The target is a bacterial MORN repeat variant, possibly a single domain of a larger protein. Its binding site is formed largely by β-strands and their connecting loops, and mixes aromatic and aliphatic side chains with polar and charged ones.

Target sequence: MPETHVTEGIHDERHRDGSLRARGPVVDGRPHGYLEWFRLDGTRLHSGTFEHGRQVGEWTTYDRTGAPYRTTTVR

Starting binder, a nanobody of 116 residues: QLQLVESGGGLVQAGGSMRLSCAASGTDDIMEIGWHRQAPGKQRELVAKILFGLTSYDDSVKGRFTISRDNTKNTVYLQMNSLKVEDTAVYYCAARDLADGLARYWGQGTQVTVSS

Structure prediction before any mutation:
């Protein structure tokens, strides 16, 4: 029986308290596509793209109001 | 600032087993954590990592090495079974801090030597 097994599609990772920590698509057991990370208070912290488990492109960091306040290009 | 300390390395005979530990401090929230190794005269290469709750492994260690994380601690383990001479390397713990999810941090490394 697959317990923590992640299949294709949208996967959620949770903080210790059960709130959403991260969300996004998985392909072949690796993040692939647009993912978002969240703080314990539920506000979005980071978002950006993975390709085959590697961060690529521009990544955005958000303040607690939900406004983007930093972007970084990952090499 | 995130700090990583490796332990558990040493000398082992081929076919043997060894467990490495990586203790993380300075943050409670890690985006990615794993193990890299550098053999003499070679480039540092990824061995295994945990990211987004998913484990991944280099093909050369699949079936022999297992990465795991203690849910009650900021500690990550690498269980290495069926060790080969070619596994000889300095093993480094590496992680990305979620608070600054683009910054990667490295430990000092621990030597693993596999003798025939």
């Amino acid at each position: 029986m697959p317990e923590t097994h992640v299949t294709e599609g949208i996967h959620d990772e949770r903080h210790r308290d059960g709130s959403l920590r991260a969300r996004g698509p998985v392909v072949d057991g690796r993040p692939h596509g647009y993912l978002e990370w969240f703080r314990l208070d539920g506000t979005r912290l980071h978002s950006g793209t993975f390709e085959h488990g590697r961060q690529v492109g521009e990544w955005t960091t958000y303040d607690r109001t939900g406004a983007p306040y930093r972007t970084t290009t990952v090499r | 600032q995130l700090q990583l300390v490796e332990s558990g390395g040493g000398l082992v005979q081929a076919g043997g087993s060894m467990r490495l530990s990586c203790a993380a401090s300075g943050t409670d929230d890690i985006m990615e954590i794993g193990w890299h190794r550098q053999a003499p005269g070679k480039q540092r290469e990824l061995v295994a990592k945990i990211l987004f709750g998913l484990t991944s492994y280099d093909d050369s260690v699949k079936g022999r090495f297992t990465i795991s994380r203690d849910n009650t601690k900021n500690t990550v383990y690498l269980q290495m079974n069926s060790l080969k001479v070619e596994d000889t390397a300095v093993y480094y713990c590496a992680a990305r801090d979620l608070a600054d999810g683009l910054a990667r941090y490295w430990g000092q490394g621990t030597q693993v030597t596999v003798s025939s």

Residues are numbered sequentially along each chain, without an antibody numbering scheme, and every swap is in the binder. All structures and outcomes here are computed, and none rests on a binding measurement.

## Candidate 1: F52→N

The swap F52→N in CDR2 is predicted to be a large regression from the starting design. Phenylalanine lies against target H11, E13, A22, R23, G24, V26, P31 and L35. With asparagine no reliable pose emerges, plausibly because a small polar amide cannot cover this broad patch.

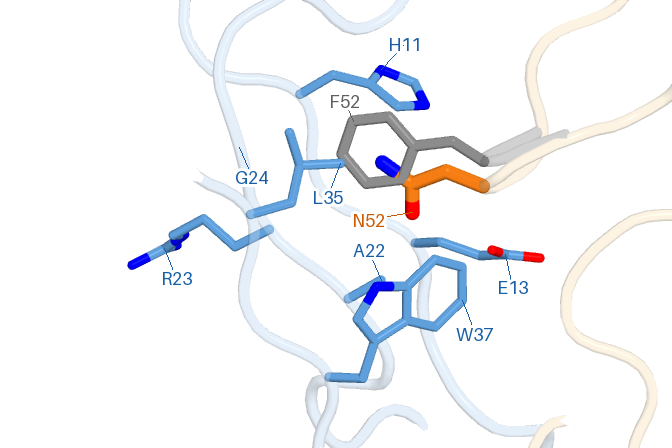
F52→N beside target H11, E13 and L35, with the old side chain in gray, the new one in orange and target residues in blue. The close-ups each come from a single predicted structure, whose polar contacts are dashed; the description keeps to bonds found in a majority of the models.

## Candidate 2: F52→R

F52→R is classed as strongly reducing predicted affinity. Again the binder cannot be placed with confidence. Arginine is large but flexible and charged, which suggests that size alone does not replace the ring.

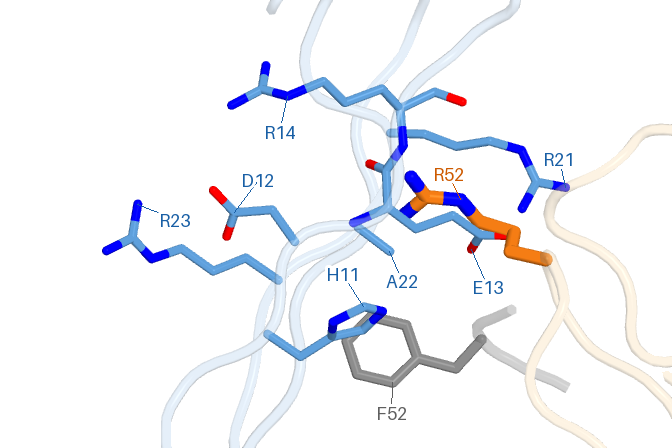
F52→R, laid onto the earlier design's pose, beside target H11, E13, R21 and R23.

## Candidate 3: L54→H

L54→H in CDR2 is modelled as sharply affinity-lowering. Leucine rests on target V26 and R30, whereas histidine leaves the pose uncertain. A polar ring may be a poor partner for valine, and the starting design remains the running best.

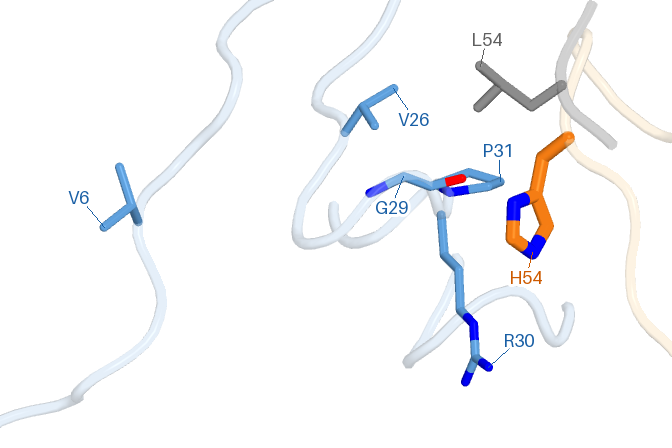
L54→H beside target V26, R30 and P31.

## Candidate 4: R96→K

R96→K in CDR3 is expected to make the binder more potent. Lysine keeps arginine's hydrogen bond to target Q55, and the backbone of binder G101 now bonds to Q55 too. Binder G53 loses its backbone bond to target E13, and binder L102 its contact with target W59. The slimmer lysine may let CDR3 settle differently around the glutamine. K96 is carried forward.

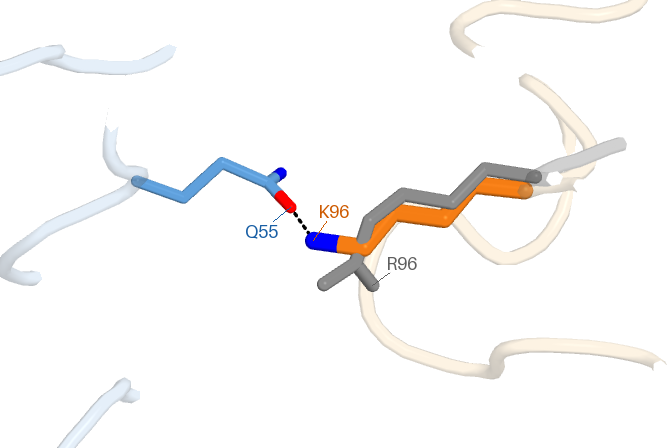
R96→K beside target Q55.

## Candidate 5: G101→P

With G101→P in CDR3, predicted affinity is higher than for the running best. Proline retains the backbone bond to target Q55 and adds packing against target H46, and it may also stiffen the loop. Elsewhere, binder M31 reaches target F50, binder S56 meets target R30, and the bond to target E13 returns. P101 is kept.

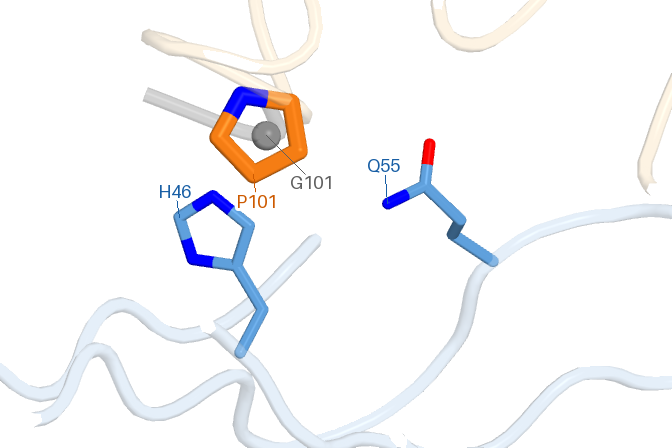
G101→P beside target H46 and Q55.

## Candidate 6: D29→S

D29→S in CDR1 is computed to be a large step back. Aspartate forms a salt bridge with target R21, while serine only grazes target R21 and L45. The newly gained contacts with target E13 and R30 also disappear. Loss of the charge pair is the likely cause.

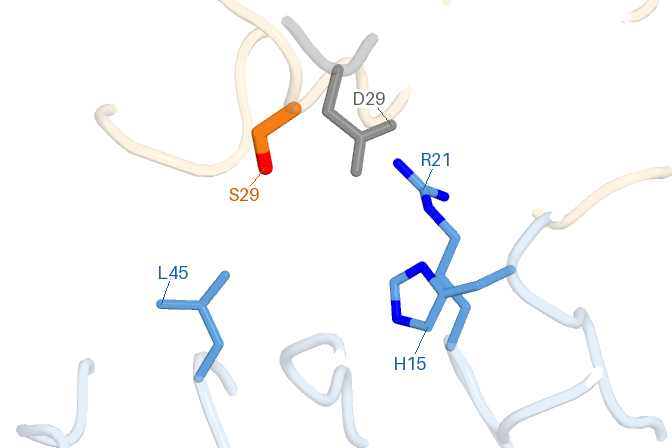
D29→S beside target H15, R21 and L45.

## Candidate 7: P101→D

The prediction classes P101→D as strongly affinity-reducing. Aspartate gives up proline's contacts with target H46 and Q55 and merely brushes target T61 and T72. The disturbance spreads: binder D29 trades its salt bridge for contact with target L45, binder M31 shifts from target F50 to Q55, and the bond to target E13 breaks.

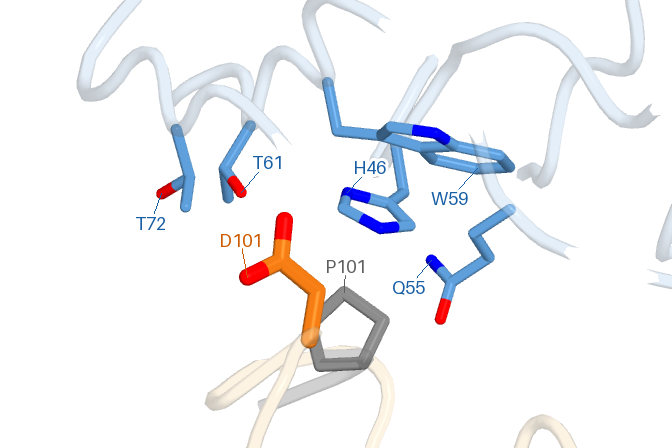
P101→D beside target H46, Q55, T61 and T72.

## Candidate 8: L54→I

L54→I is modelled as affinity-lowering. Both isomers touch target V26, but binder S56 loses contact with target R30. Branching nearer the backbone may fit CDR2 less well, although the contacts offer little explanation.

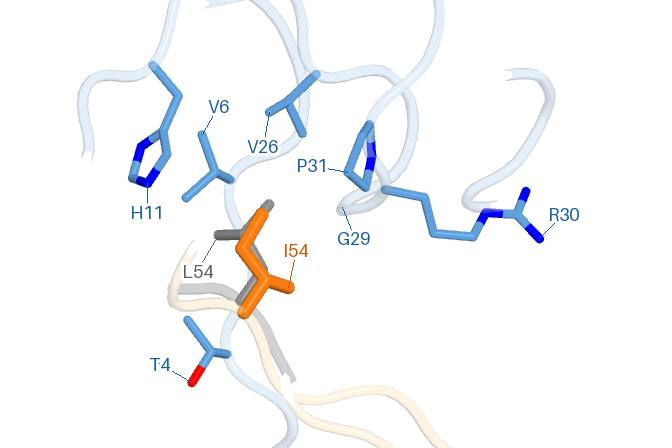
L54→I beside target V26, R30 and P31.

## Candidate 9: L54→Y

L54→Y is expected to leave the binder far less potent. Tyrosine nevertheless keeps the contact with target V26, reaches target G29, and both packs against and hydrogen-bonds to target H11. Binder L51 also gains contact with target G53. These additions do not explain the decline, and they show that a busier interface need not be a better one.

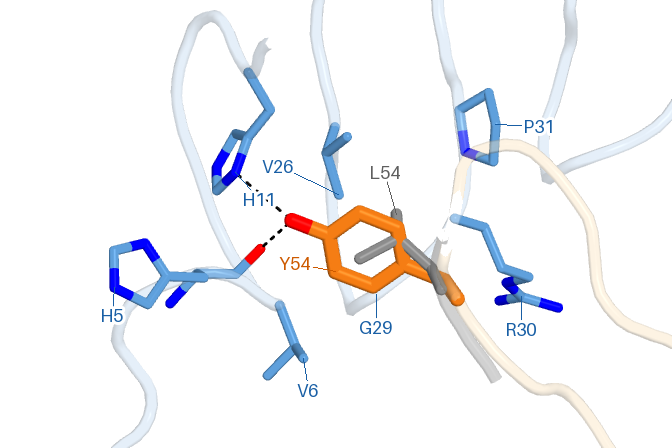
L54→Y beside target H11, V26 and G29.

## Candidate 10: M31→F

With M31→F in CDR1, computed affinity rises above that of the running best. Phenylalanine preserves methionine's contacts with target W37, F50 and W59 and adds target Q55. Binder F52 now reaches target W37, although binder L98 no longer packs against target H46. A rigid ring probably complements this aromatic cluster better than a flexible chain. F31 joins K96 and P101 in the running best.

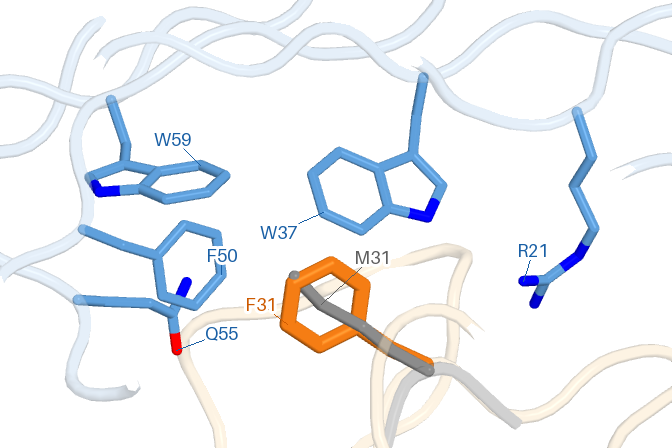
M31→F beside target W37, F50, Q55 and W59.

## Candidate 11: L98→I

L98→I in CDR3 brings essentially no predicted change. Either residue lies against target W37 and L45 and bonds through its backbone to target H46, so the branch point seems unimportant here. Leucine stays.

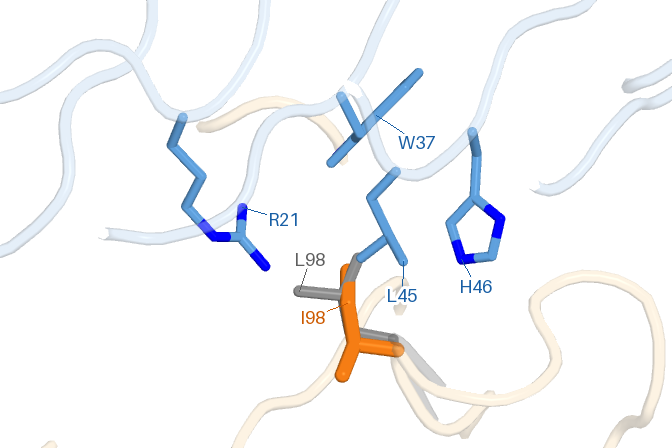
L98→I beside target W37, L45 and H46.

## Candidate 12: P101→Y

P101→Y is classed as reducing predicted affinity. Tyrosine still touches target H46 and adds W59, but the backbone bond to target Q55 is lost. Binder L102 also leaves target W59 and V74, as though the bulky ring displaces its neighbor.

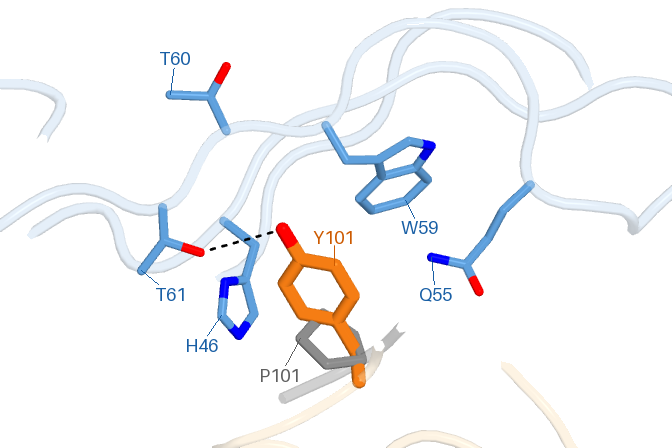
P101→Y beside target H46, Q55 and W59.

## Candidate 13: A99→S

A99→S in CDR3 is modelled as roughly affinity-preserving. Alanine only skims target H46 and R70, and serine only H46. The position appears peripheral, and the swap is not kept.

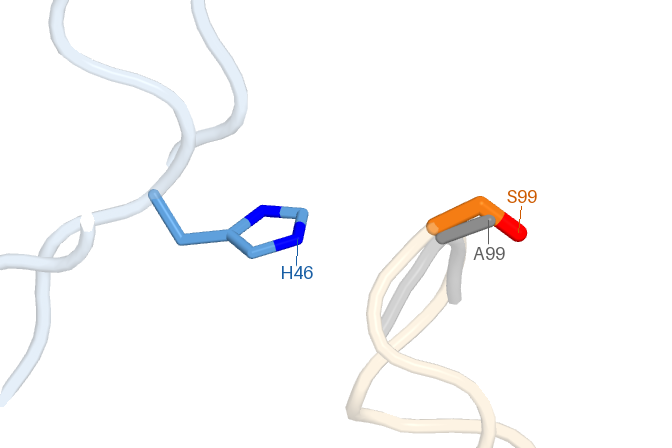
A99→S beside target H46.

## Candidate 14: L102→M

L102→M in CDR3 is expected to leave the binder about equally potent. Methionine covers target W59, T72 and V74 as leucine does, consistent with their similar size and nonpolar character. A new backbone hydrogen bond from binder N71 to target R16 brings no evident benefit, and leucine is retained.

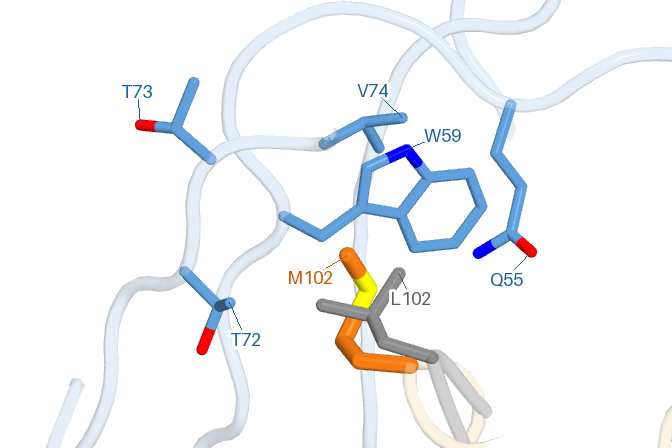
L102→M beside target W59, T72 and V74.

## Candidate 15: P101→D

With P101→D, now in the presence of binder F31, predicted affinity is lower than for the running best. Aspartate exchanges proline's contacts with target H46 and Q55 for a salt bridge to target R70. Binder D100 and L102 engage target H46, and binder N71 bonds to target R16. However, binder L102 leaves target T72 and V74, and binder F31 leaves target F50. The new charge pair apparently cannot repay these losses.

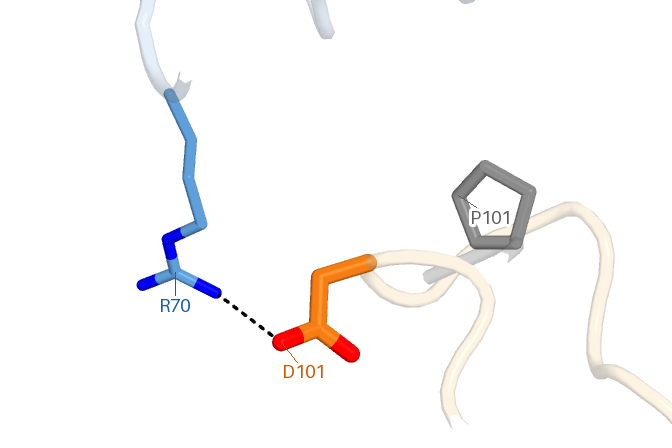
P101→D beside target R70, with the old binder laid onto the new pose.

## Candidate 16: F31→L

F31→L is computed to be a large regression. Leucine still meets target W37, F50 and Q55 but misses W59. Although new contacts form elsewhere, binder D29 loses its salt bridge, binder K49 its bond to the backbone of target G53, and binder F52 its contact with target W37. Both methionine and phenylalanine reach target W59, so leucine may be too short to span the cluster.

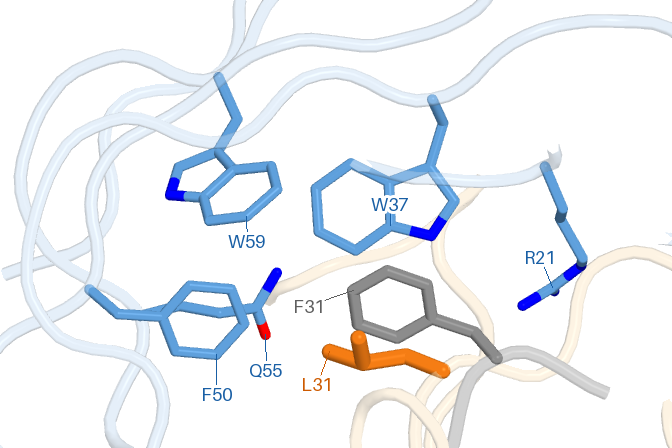
F31→L beside target W37, F50, Q55 and W59.

## Candidate 17: F52→R

F52→R, repeated on the current running best, is again classed as strongly reducing predicted affinity. Arginine now bonds to the backbone of target H11 and touches target A22, L35 and W37. It forfeits the ring's packing against target H11, E13, R23, G24, V26 and P31, and binder G53 loses its bond to target E13. As with asparagine, a polar side chain seems unable to stand in for the ring.

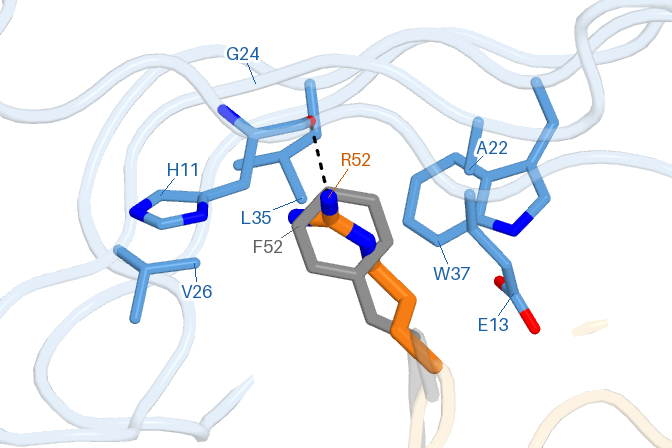
F52→R beside target H11, A22, L35 and W37.

## The resulting design

The best design combines R96→K, G101→P and M31→F. It is predicted to bind far better than the starting design, and its interface is modelled with confidence.

Final sequence: QLQLVESGGGLVQAGGSMRLSCAASGTDDIFEIGWHRQAPGKQRELVAKILFGLTSYDDSVKGRFTISRDNTKNTVYLQMNSLKVEDTAVYYCAAKDLADPLARYWGQGTQVTVSS

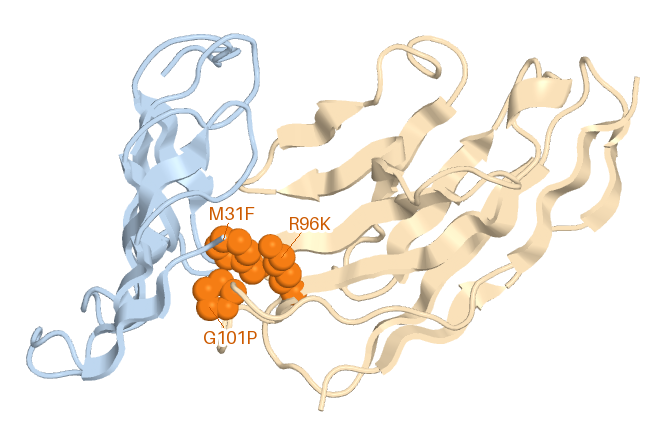
The whole final complex, with the target in pale blue, the binder in pale orange and the side chains that differ from the start as orange spheres.

The predictions favor a binder with aromatic anchors: F52 on the patch around target A22, V26 and L35, and F31 across target W37, F50 and W59. Around these, they favor an acidic residue at binder position 29 to pair with target R21, and leucine at 54 against target V26. In CDR3, lysine at 96 and proline at 101 are preferred for engaging target Q55. Nonpolar side chains at binder positions 98 and 102 complete the interface and tolerate the conservative swaps tried, as does the peripheral position 99.

The predictions disfavor polar or charged replacements at binder position 52, loss of the charge at 29, leucine at 31, histidine, isoleucine or tyrosine at 54, and aspartate or tyrosine at 101, even where the swap offers a new hydrogen bond or salt bridge.